# Engineering an antibody Fv against TSR2

The target is pre-rRNA-processing protein TSR2 from Nematocida: MLGVDASSKLFFTAIMGWEPITDMIEEGLAPEEIDVISASISDTLSEFGRINKTDSIVLDLEDFLHSVFEEYGVSVSDELLSELVELVMKIHNTKNKNRE

The starting Fv, numbered sequentially along each chain: VH: EVKLVESGGGLVQPGGSLTLSCATSGFTVSDYIMYWVRQTPEKRLEWVAYIYRKSERTYYSDAVKGRFTISRDNAKNTLFLQMSRLKSEDTAVYYCARNEYFRMDYWGQGTSVTVSS VL: DVVMTQTPLSLPVSLGDQASISCRSSQSVNPFLRFYQPHWYLQKPGQSPKLLIYKVSNRASGVPDRFSGSGSGTDFTLKISRVEAEDLGVYFCSQIGLRQQITFGGGTKLEIK

Structure prediction before any mutation:
């Protein structure tokens, strides 16, 4: 699969609506790379049920996003990064609320 | 055609200084993260420094931090590595490399730096 | 802190043989980065390194399909289905850690028996 499942599309939409993304696109972040980021999130999180705020995978996600976006040289506050992480977790947990 | 050409290497004594240049063509140097990577006489590859795209933030490996400075002249499409307080362990072939999405897709031919008395 | 270990250090082959090179990371990388690594580089005699495989299994432009990469977690493999003379040289794997630090493996020399 091209990694374009329903979760991956929701994560893509979340990233595209995130305030700093425009500056990163101007610095060379291609939409195709946002697809890859979204697919990575979807694939990795598919191994988990509901995720609590304190779970170590949340820190792994924060570190991942920081690392990927740092490539583009845009300074992102911890608060802005946390907002994206929280939205991703909300999307994931909503999908897992009614299923195992 | 993407091309990177390093120059400025040579023989220096410990404590000396040297500036390496990387002339680039076929791309705009400020659109890419640019690295200096060195290959030791034992043939191990080690990253040395990199400079971000337009933000121009710079990062250094622990081995060179405080002694080396990476910079770029966007008008001349040229990358630089200013090296000072050179040590024998800095002996290596120095490559400039273009980075795209966590990978170094183009490398120069390298310039040799030998630090010995 | 991350160490990349390549085996074997030297791989003598006859032309036409299959070759396999292993690369191991000393610790698991961030699970979300598994699509972003490892990369493989080939340094032919007298030349600079050139990108061969990126993001585990993707061949760089102009790289023939006899090269394939695989693996996950901490264990990665590069395979050459039928070695040709132009494939001789030193192969390096690489991994990105936190803060964009790149770690290279120690290299594997592919050479004629």
């Amino acid at each position: 699969m091209l990694g374009v499942d329903a979760s991956s599309k929701l994560f893509f939409t979340a990233i595209m609506g995130w305030e700093p993304i425009t500056d990163m696109i101007e610095e060379g972040l291609a939409p195709e790379e946002i697809d890859v980021i979204s697919a990575s999130i979807s694939d990795t999180l598919s191994e988990f049920g509901r995720i609590n705020k304190t779970d170590s995978i949340v820190l792994d996600l924060e570190d991942f996003l920081h690392s990927v976006f740092e490539e583009y040289g845009v300074s992102v506050s911890d608060e802005l990064l946390s907002e994206l992480v929280e939205l991703v977790m909300k999307i994931h947990n909503t999908k897992n609320k009614n299923r195992e | 055609e993407v091309k990177l050409v390093e120059s400025g290497g040579g023989l220096v004594q410990p404590g000396g200084s040297l500036t390496l240049s990387c002339a680039t063509s076929g791309f705009t140097v400020s659109d890419y993260i640019m690295y200096w990577v060195r290959q030791t006489p034992e043939k191990r590859l080690e990253w040395v420094a990199y400079i971000y795209r337009k933000s121009e933030r710079t990062y250094y490996s622990d081995a060179v931090k405080g002694r080396f400075t990476i910079s770029r002249d966007n008008a001349k499409n040229t990358l630089f590595l200013q090296m000072s307080r050179l040590k024998s362990e800095d002996t290596a072939v120095y490559y400039c490399a273009r980075n795209e999405y966590f990978r170094m897709d183009y490398w120069g031919q390298g310039t040799s730096v030998t630090v010995s008395s | 802190d991350v160490v990349m270990t390549q085996t074997p250090l030297s791989l003598p082959v006859s032309l036409g043989d299959q070759a396999s090179i292993s690369c191991r990371s000393s610790q698991s990388v961030n699970p979300f980065l598994r699509f972003y690594q490892p990369h493989w580089y080939l340094q032919k005699p007298g030349q600079s390194p050139k990108l061969l495989i990126y993001k585990v299994s993707n061949r760089a432009s102009g790289v023939p399909d006899r090269f394939s990469g695989s693996g996950s977690g901490t264990d990665f493999t590069l395979k050459i289905s039928r070695v040709e003379a132009e494939d001789l040289g030193v192969y390096f794997c690489s991994q990105i850690g936190l803060r964009q630090q790149i770690t290279f493996g120690g290299g594997t020399k592919l050479e004629i028996k």

All structures and binding outcomes here are computational predictions, not measurements.

## The light CDR1 and heavy-chain loops

The first mutant is heavy Y101H + light N30L + light Y36F. The starting Fv has no reliable position on the target, so its residues have no assignable contacts. The predicted effect is negative, and the mutant cannot be placed either.

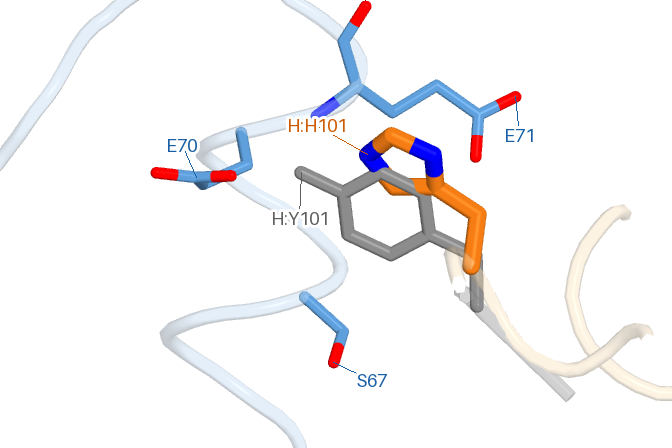
Heavy Y101H is overlaid near target Ser67, Glu70 and Glu71, with the old side chain gray, the new one orange and target residues blue. Each close-up shows one of several predicted models, with close polar atoms joined by dashes; a bond that most other predictions lack is treated as absent in the text.

Light N30R + F32L + F35L adds a positive charge to CDR1 and trades two aromatic rings for leucines. Predicted binding is weaker. Lost hydrophobic surface may contribute, but no dependable complex supports that inference.

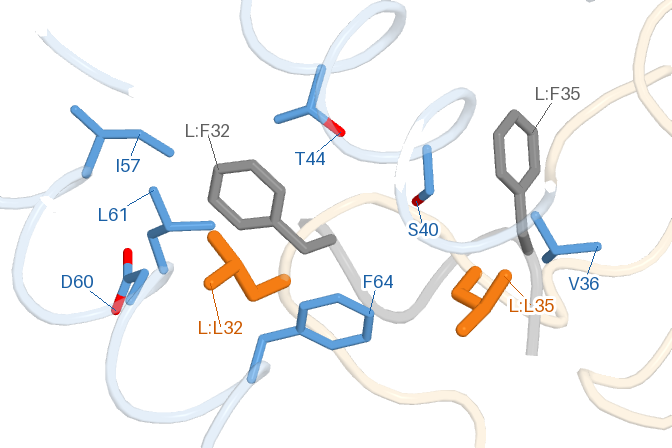
Light F32L and F35L are shown with target Val36, Ser40, Ile57 and Phe64.

Heavy Y101V + heavy F102G + light F32I replaces three aromatic residues with smaller ones. This is expected to reduce affinity, and the docking remains uncertain.

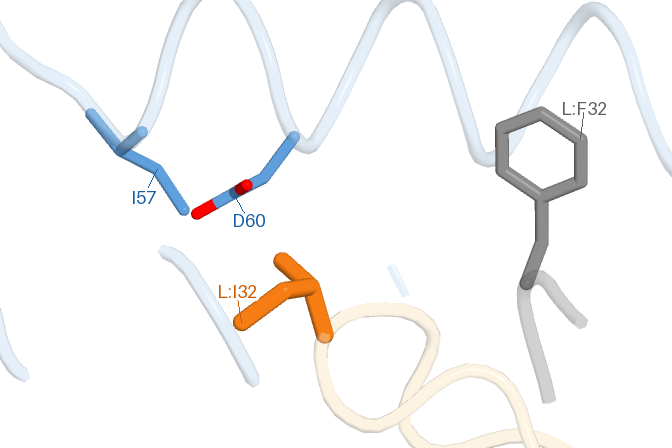
Light F32I is overlaid beside target Ile57 and Asp60.

Heavy Y52K + heavy Y101H + light N30D puts ionizable side chains into three loops. The mutant is expected to be a weaker binder, again without trustworthy contacts to explain why.

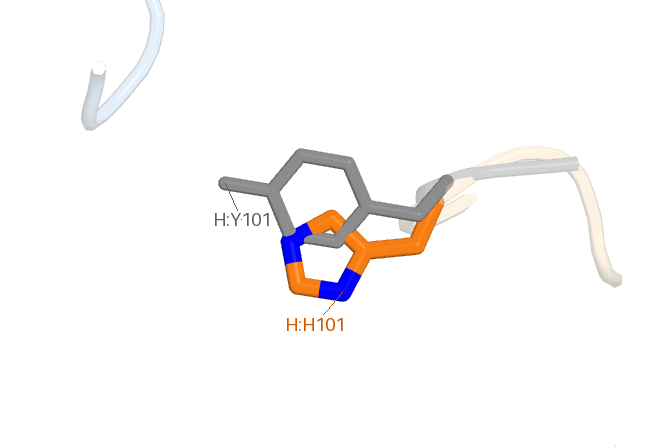
Heavy Y101H appears in an overlay, with no target residue near enough to draw.

Heavy I33N + light L33V + light R34Y makes heavy CDR1 more polar, while light CDR1 has a leucine shortened and a charge replaced by a ring. The predicted effect is negative and the placement unresolved. The starting Fv remains the parent sequence, the best design so far.

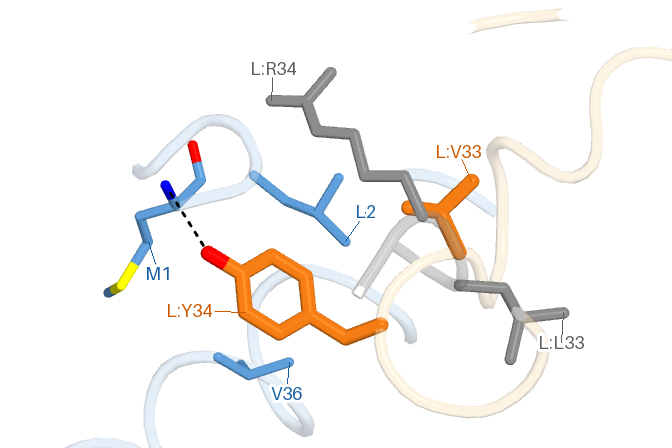
Light R34Y and L33V are overlaid near target Met1, Leu2 and Val36.

## The heavy-chain loops and light CDR3

Heavy Y52L + heavy Y101H + light Q100K replaces two tyrosines and a glutamine, none with known partners. The modelled interface improves greatly, and this becomes the parent sequence.

The Fv now docks in a defined way. Light Lys100 hydrogen-bonds to the side chain and backbone of target Ser67, forms a salt bridge with Glu70 and rests against Glu71. Heavy His101 hydrogen-bonds to target Glu33, while heavy Leu52 only grazes target Glu70. Lysine and histidine plausibly suit this acidic surface, although this comparison cannot apportion the credit.

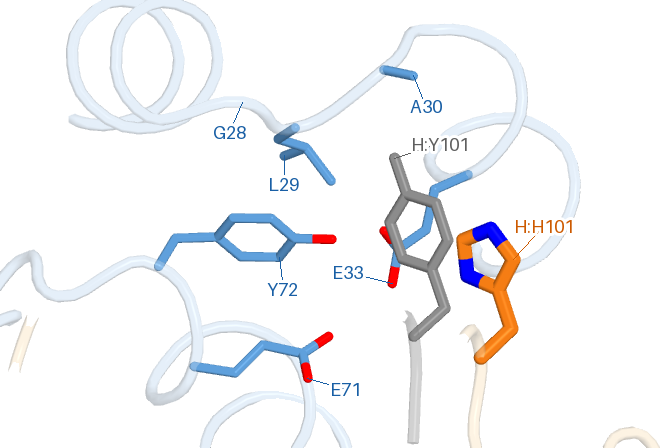
Heavy Y101H is shown with target Glu33, Glu71 and Tyr72.

Heavy L52Y restores tyrosine where the leucine brushes target Glu70. Predicted binding is much weaker, and the defined docking disappears. Position 52 therefore matters in this background, though leucine's marginal contact does not explain why.

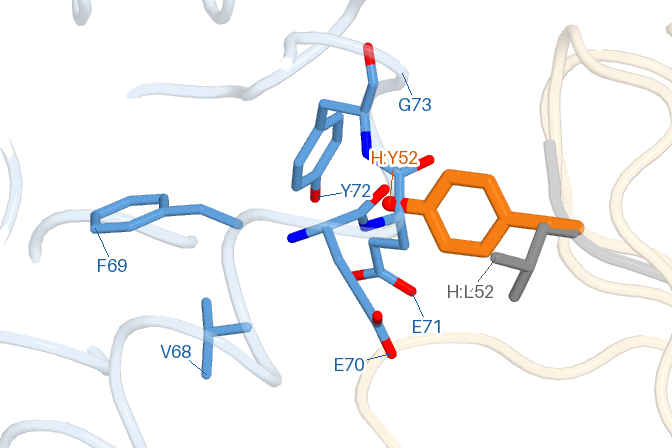
Heavy L52Y is overlaid beside target residues Val68 through Gly73.

Heavy V29F enlarges a CDR1 residue that has no lasting contact with the target. Predicted binding is essentially unchanged, and the parent sequence keeps valine. Heavy Leu52 gains contact with target Glu71, but the phenylalanine itself stays out of the interface, which probably explains the tolerance.

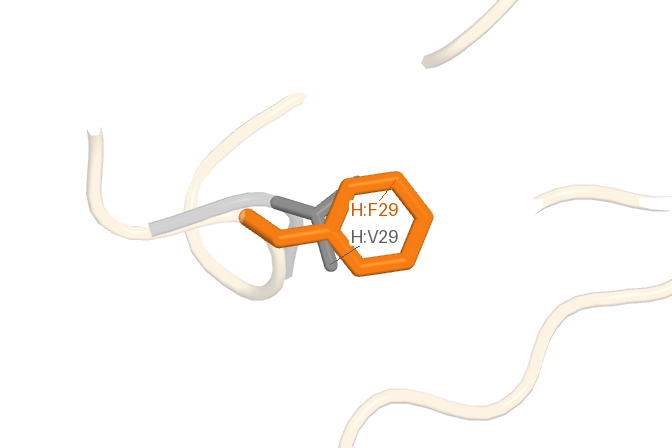
Heavy V29F is shown with no target residue within drawing range.

## Light CDR1 and the surrounding loops

Light Y36S removes a ring that lies against target Val36 and Phe64. The modelled interface deteriorates. Serine reaches neither residue, light Phe35 loses its packing against target Ala39 and Ser40, and light Arg34 loses its salt bridge to target Asp43. The tyrosine probably both covers a hydrophobic patch and supports its loop.

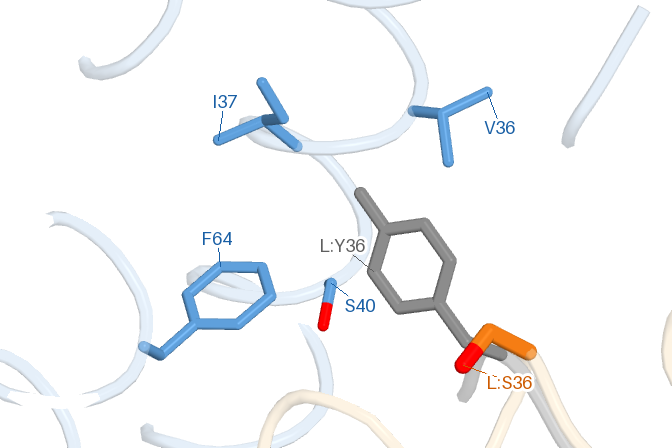
Light Y36S is shown with target Val36, Ile37, Ser40 and Phe64.

The next mutant is heavy L52I + heavy R53E + light F35L. In the parent sequence, Leu52 skims target Glu70, Arg53 lies against target Glu71 and Tyr72, and Phe35 covers target Ala39, Ser40 and Asp43. The combination is expected to reduce affinity.

Heavy Ile52 remains marginal, heavy Glu53 hydrogen-bonds to the backbone of target Glu71 but leaves Tyr72, and light Leu35 misses target Asp43. Light Lys100 gains a salt bridge to target Glu71, while light Phe32 loses its backbone hydrogen bond to target Ser40. Reduced packing and an added acid beside target glutamates are both plausible causes.

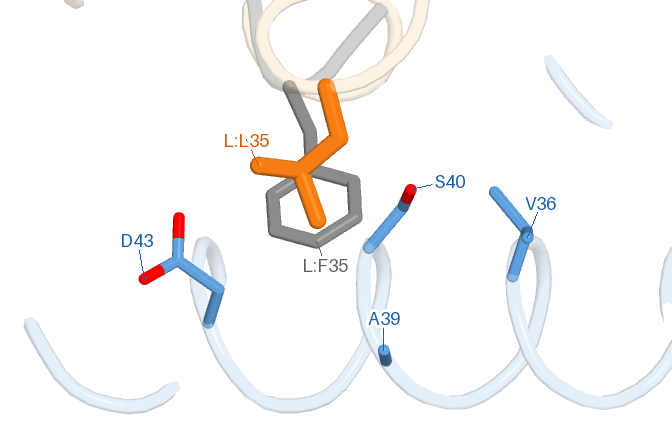
Light F35L appears beside target Val36, Ala39, Ser40 and Asp43.

Heavy S55D + heavy F102V + light L98D alters a serine with no steady partner, a phenylalanine resting on target Val68, and a leucine contacting target Asp63 and Ser67. The predicted effect is strongly negative. The Fv shifts, heavy Val102 leaves target Val68, and heavy Asp55 scarcely reaches target Gly73. Light Asp98 sits near target Asp63, so charge repulsion probably compounds the lost packing.

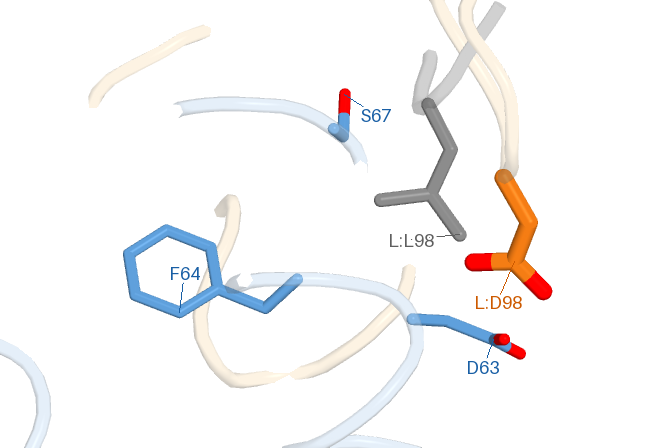
Light L98D is shown with target Asp63, Phe64 and Ser67.

In heavy K54A + light R34H + light Y36W, the outgoing lysine grazes target Glu27 and Glu71, the arginine forms salt bridges with target Asp43 and Glu47, and the tyrosine covers target Val36 and Phe64. Predicted binding is weaker. Light His34 loses both bridges, yet light Trp36 keeps the tyrosine's partners, heavy Ala54 meets target Glu27 and Tyr72, and heavy Arg53 pairs with target Glu33. These mixed contacts identify no single cause.

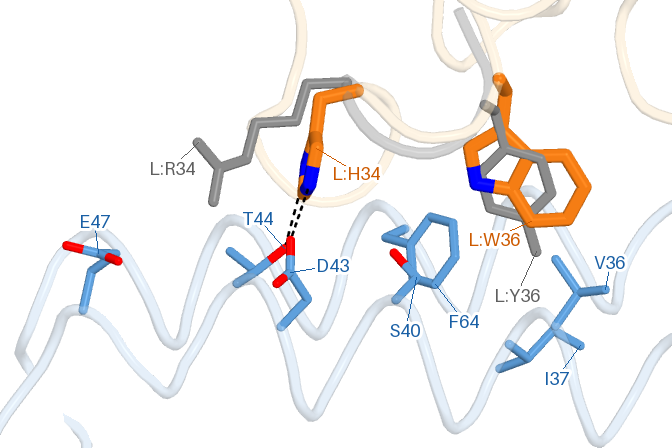
Light Y36W and R34H are shown with target Val36, Asp43, Glu47 and Phe64.

Heavy L52D + heavy F102Y + light Y36L changes the leucine bordering target Glu70, the ring on target Val68, and the ring on target Val36 and Phe64. The modelled interface deteriorates. In a shifted complex, heavy Asp52 and light Leu36 lack steady contacts, heavy Tyr102 moves to target Val36, and heavy His101 loses its packing against target Glu33. The original rings may help hold the Fv in register.

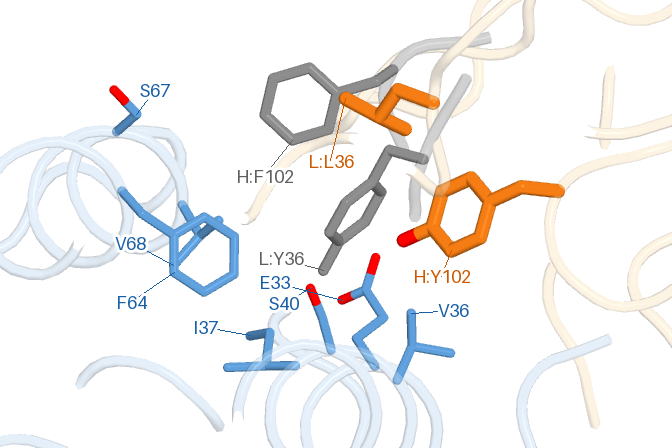
Light Y36L and heavy F102Y appear with target Glu33, Val36, Phe64 and Val68.

## The heavy chain at target Glu70 and Glu71

Heavy L52Y + E56S + N99Y revisits the leucine that grazes target Glu70, along with two residues lacking steady contacts. The mutant is expected to be a stronger binder and becomes the parent sequence. Heavy Tyr52 now packs against and hydrogen-bonds to target Glu70, and heavy Tyr99 does likewise with target Glu71. Tyrosine likely suits these glutamates because its ring can cover their methylene groups while its hydroxyl donates a hydrogen bond.

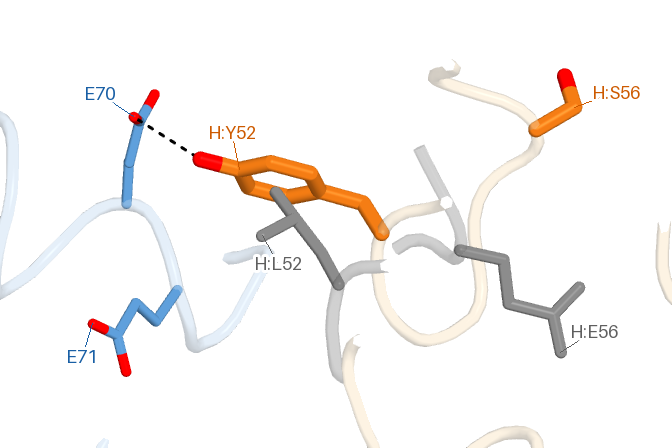
Heavy L52Y and E56S are shown with target Glu70 and Glu71.

Heavy Y99N reverts only the tyrosine that engages target Glu71. Predicted binding is far weaker, and the Fv can no longer be placed reliably, so Tyr99 stays. Every design pairing heavy Tyr52 with Asn99 has lacked defined docking, which suggests that Tyr52 is useful only with support such as Tyr99 provides.

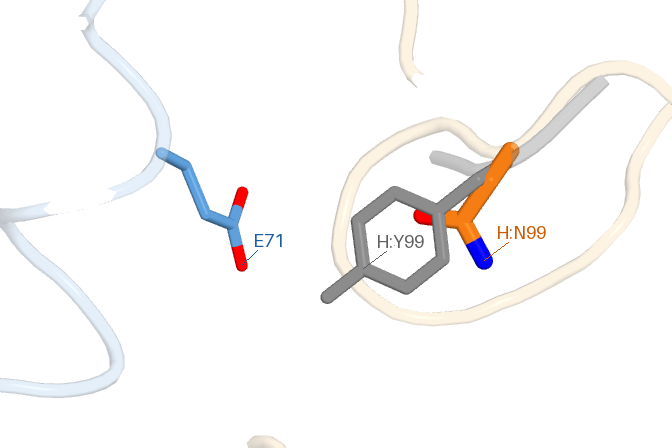
Heavy Y99N is overlaid beside target Glu71.

## The light chain around target Asp43 and Asp60

Light P31N + F35H + K100N replaces a proline against target Thr44, Ile57 and Asp60, a ring against target Leu2, Val36, Ala39, Ser40 and Asp43, and the lysine engaging target Ser67, Glu70 and Glu71. The modelled interface deteriorates sharply. The Fv shifts, and light Asn100 merely brushes target Val36. Light Asn31 and His35 hydrogen-bond to target Asp60 and Asp43, respectively, apparently too little to offset the lost packing and lysine interactions.

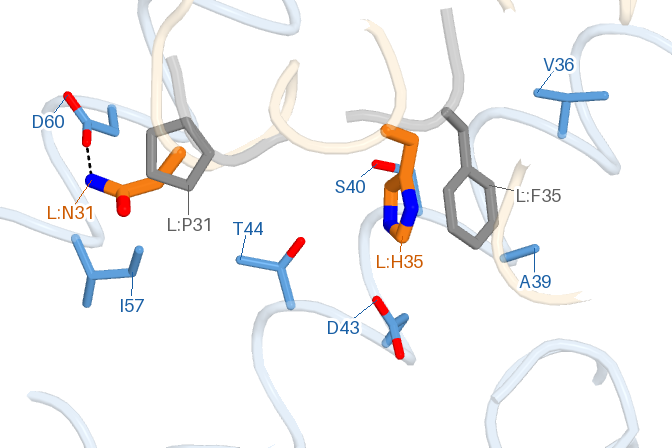
Light F35H and P31N are shown with target Ser40, Asp43, Ile57 and Asp60.

Light R34S removes the arginine that forms salt bridges with target Asp43 and Glu47. The change is expected to enhance affinity and is carried forward. Serine makes no steady contact, while heavy His101 regains a hydrogen bond to target Glu33. The local contacts do not explain the gain; exposed salt bridges may simply fail to repay the cost of desolvating and immobilizing arginine.

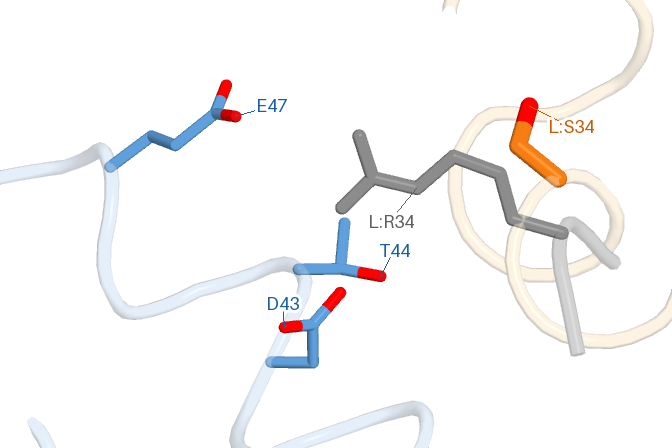
Light R34S is shown with target Asp43, Thr44 and Glu47.

## The interface as a whole

The light R34S mutant is the best design overall: VH: EVKLVESGGGLVQPGGSLTLSCATSGFTVSDYIMYWVRQTPEKRLEWVAYIYRKSSRTYYSDAVKGRFTISRDNAKNTLFLQMSRLKSEDTAVYYCARYEHFRMDYWGQGTSVTVSS VL: DVVMTQTPLSLPVSLGDQASISCRSSQSVNPFLSFYQPHWYLQKPGQSPKLLIYKVSNRASGVPDRFSGSGSGTDFTLKISRVEAEDLGVYFCSQIGLRKQITFGGGTKLEIK

It differs from the start by heavy E56S + N99Y + Y101H and light R34S + Q100K. Its predicted binding is far stronger, and its interface is modelled with confidence.

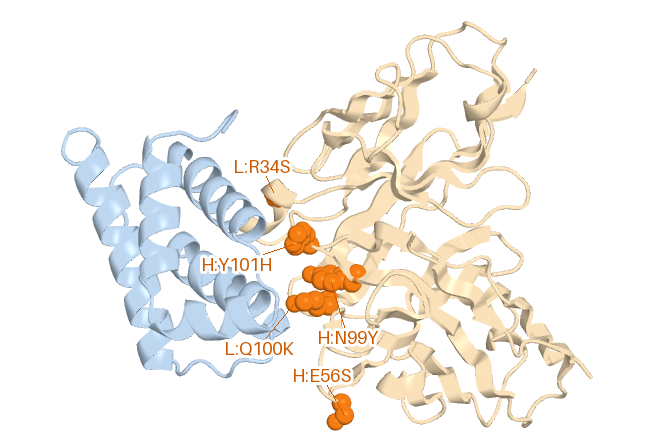
The final complex shows the target in pale blue and the Fv in pale orange, with side chains that differ from the start as orange spheres.

On the target's hydrophobic helical surface, the predictions favor large nonpolar side chains. Light Phe32 nestles among target Ile41, Leu45, Ile57, Leu61 and Phe64. Light Phe35 and Tyr36 cover target Val36, light Leu33, Tyr36 and Leu98 meet target Phe64, and heavy Phe102 rests on target Val68. Of these, only light Tyr36 is tested alone.

At the target's glutamates, the predictions favor hydrogen-bond donors and positive charges: heavy Tyr52 and Arg57 at Glu70, heavy Tyr99 and light Lys100 at Glu71, and heavy His101 at Glu33. Not every acid needs a partner, since serine outperforms arginine at light position 34.

They disfavor shrinking the interface rings and keeping heavy Tyr52 without Tyr99. On the evidence of combined changes, they also disfavor giving up light Lys100 or adding acids at heavy position 53 and light position 98, beside the target's own.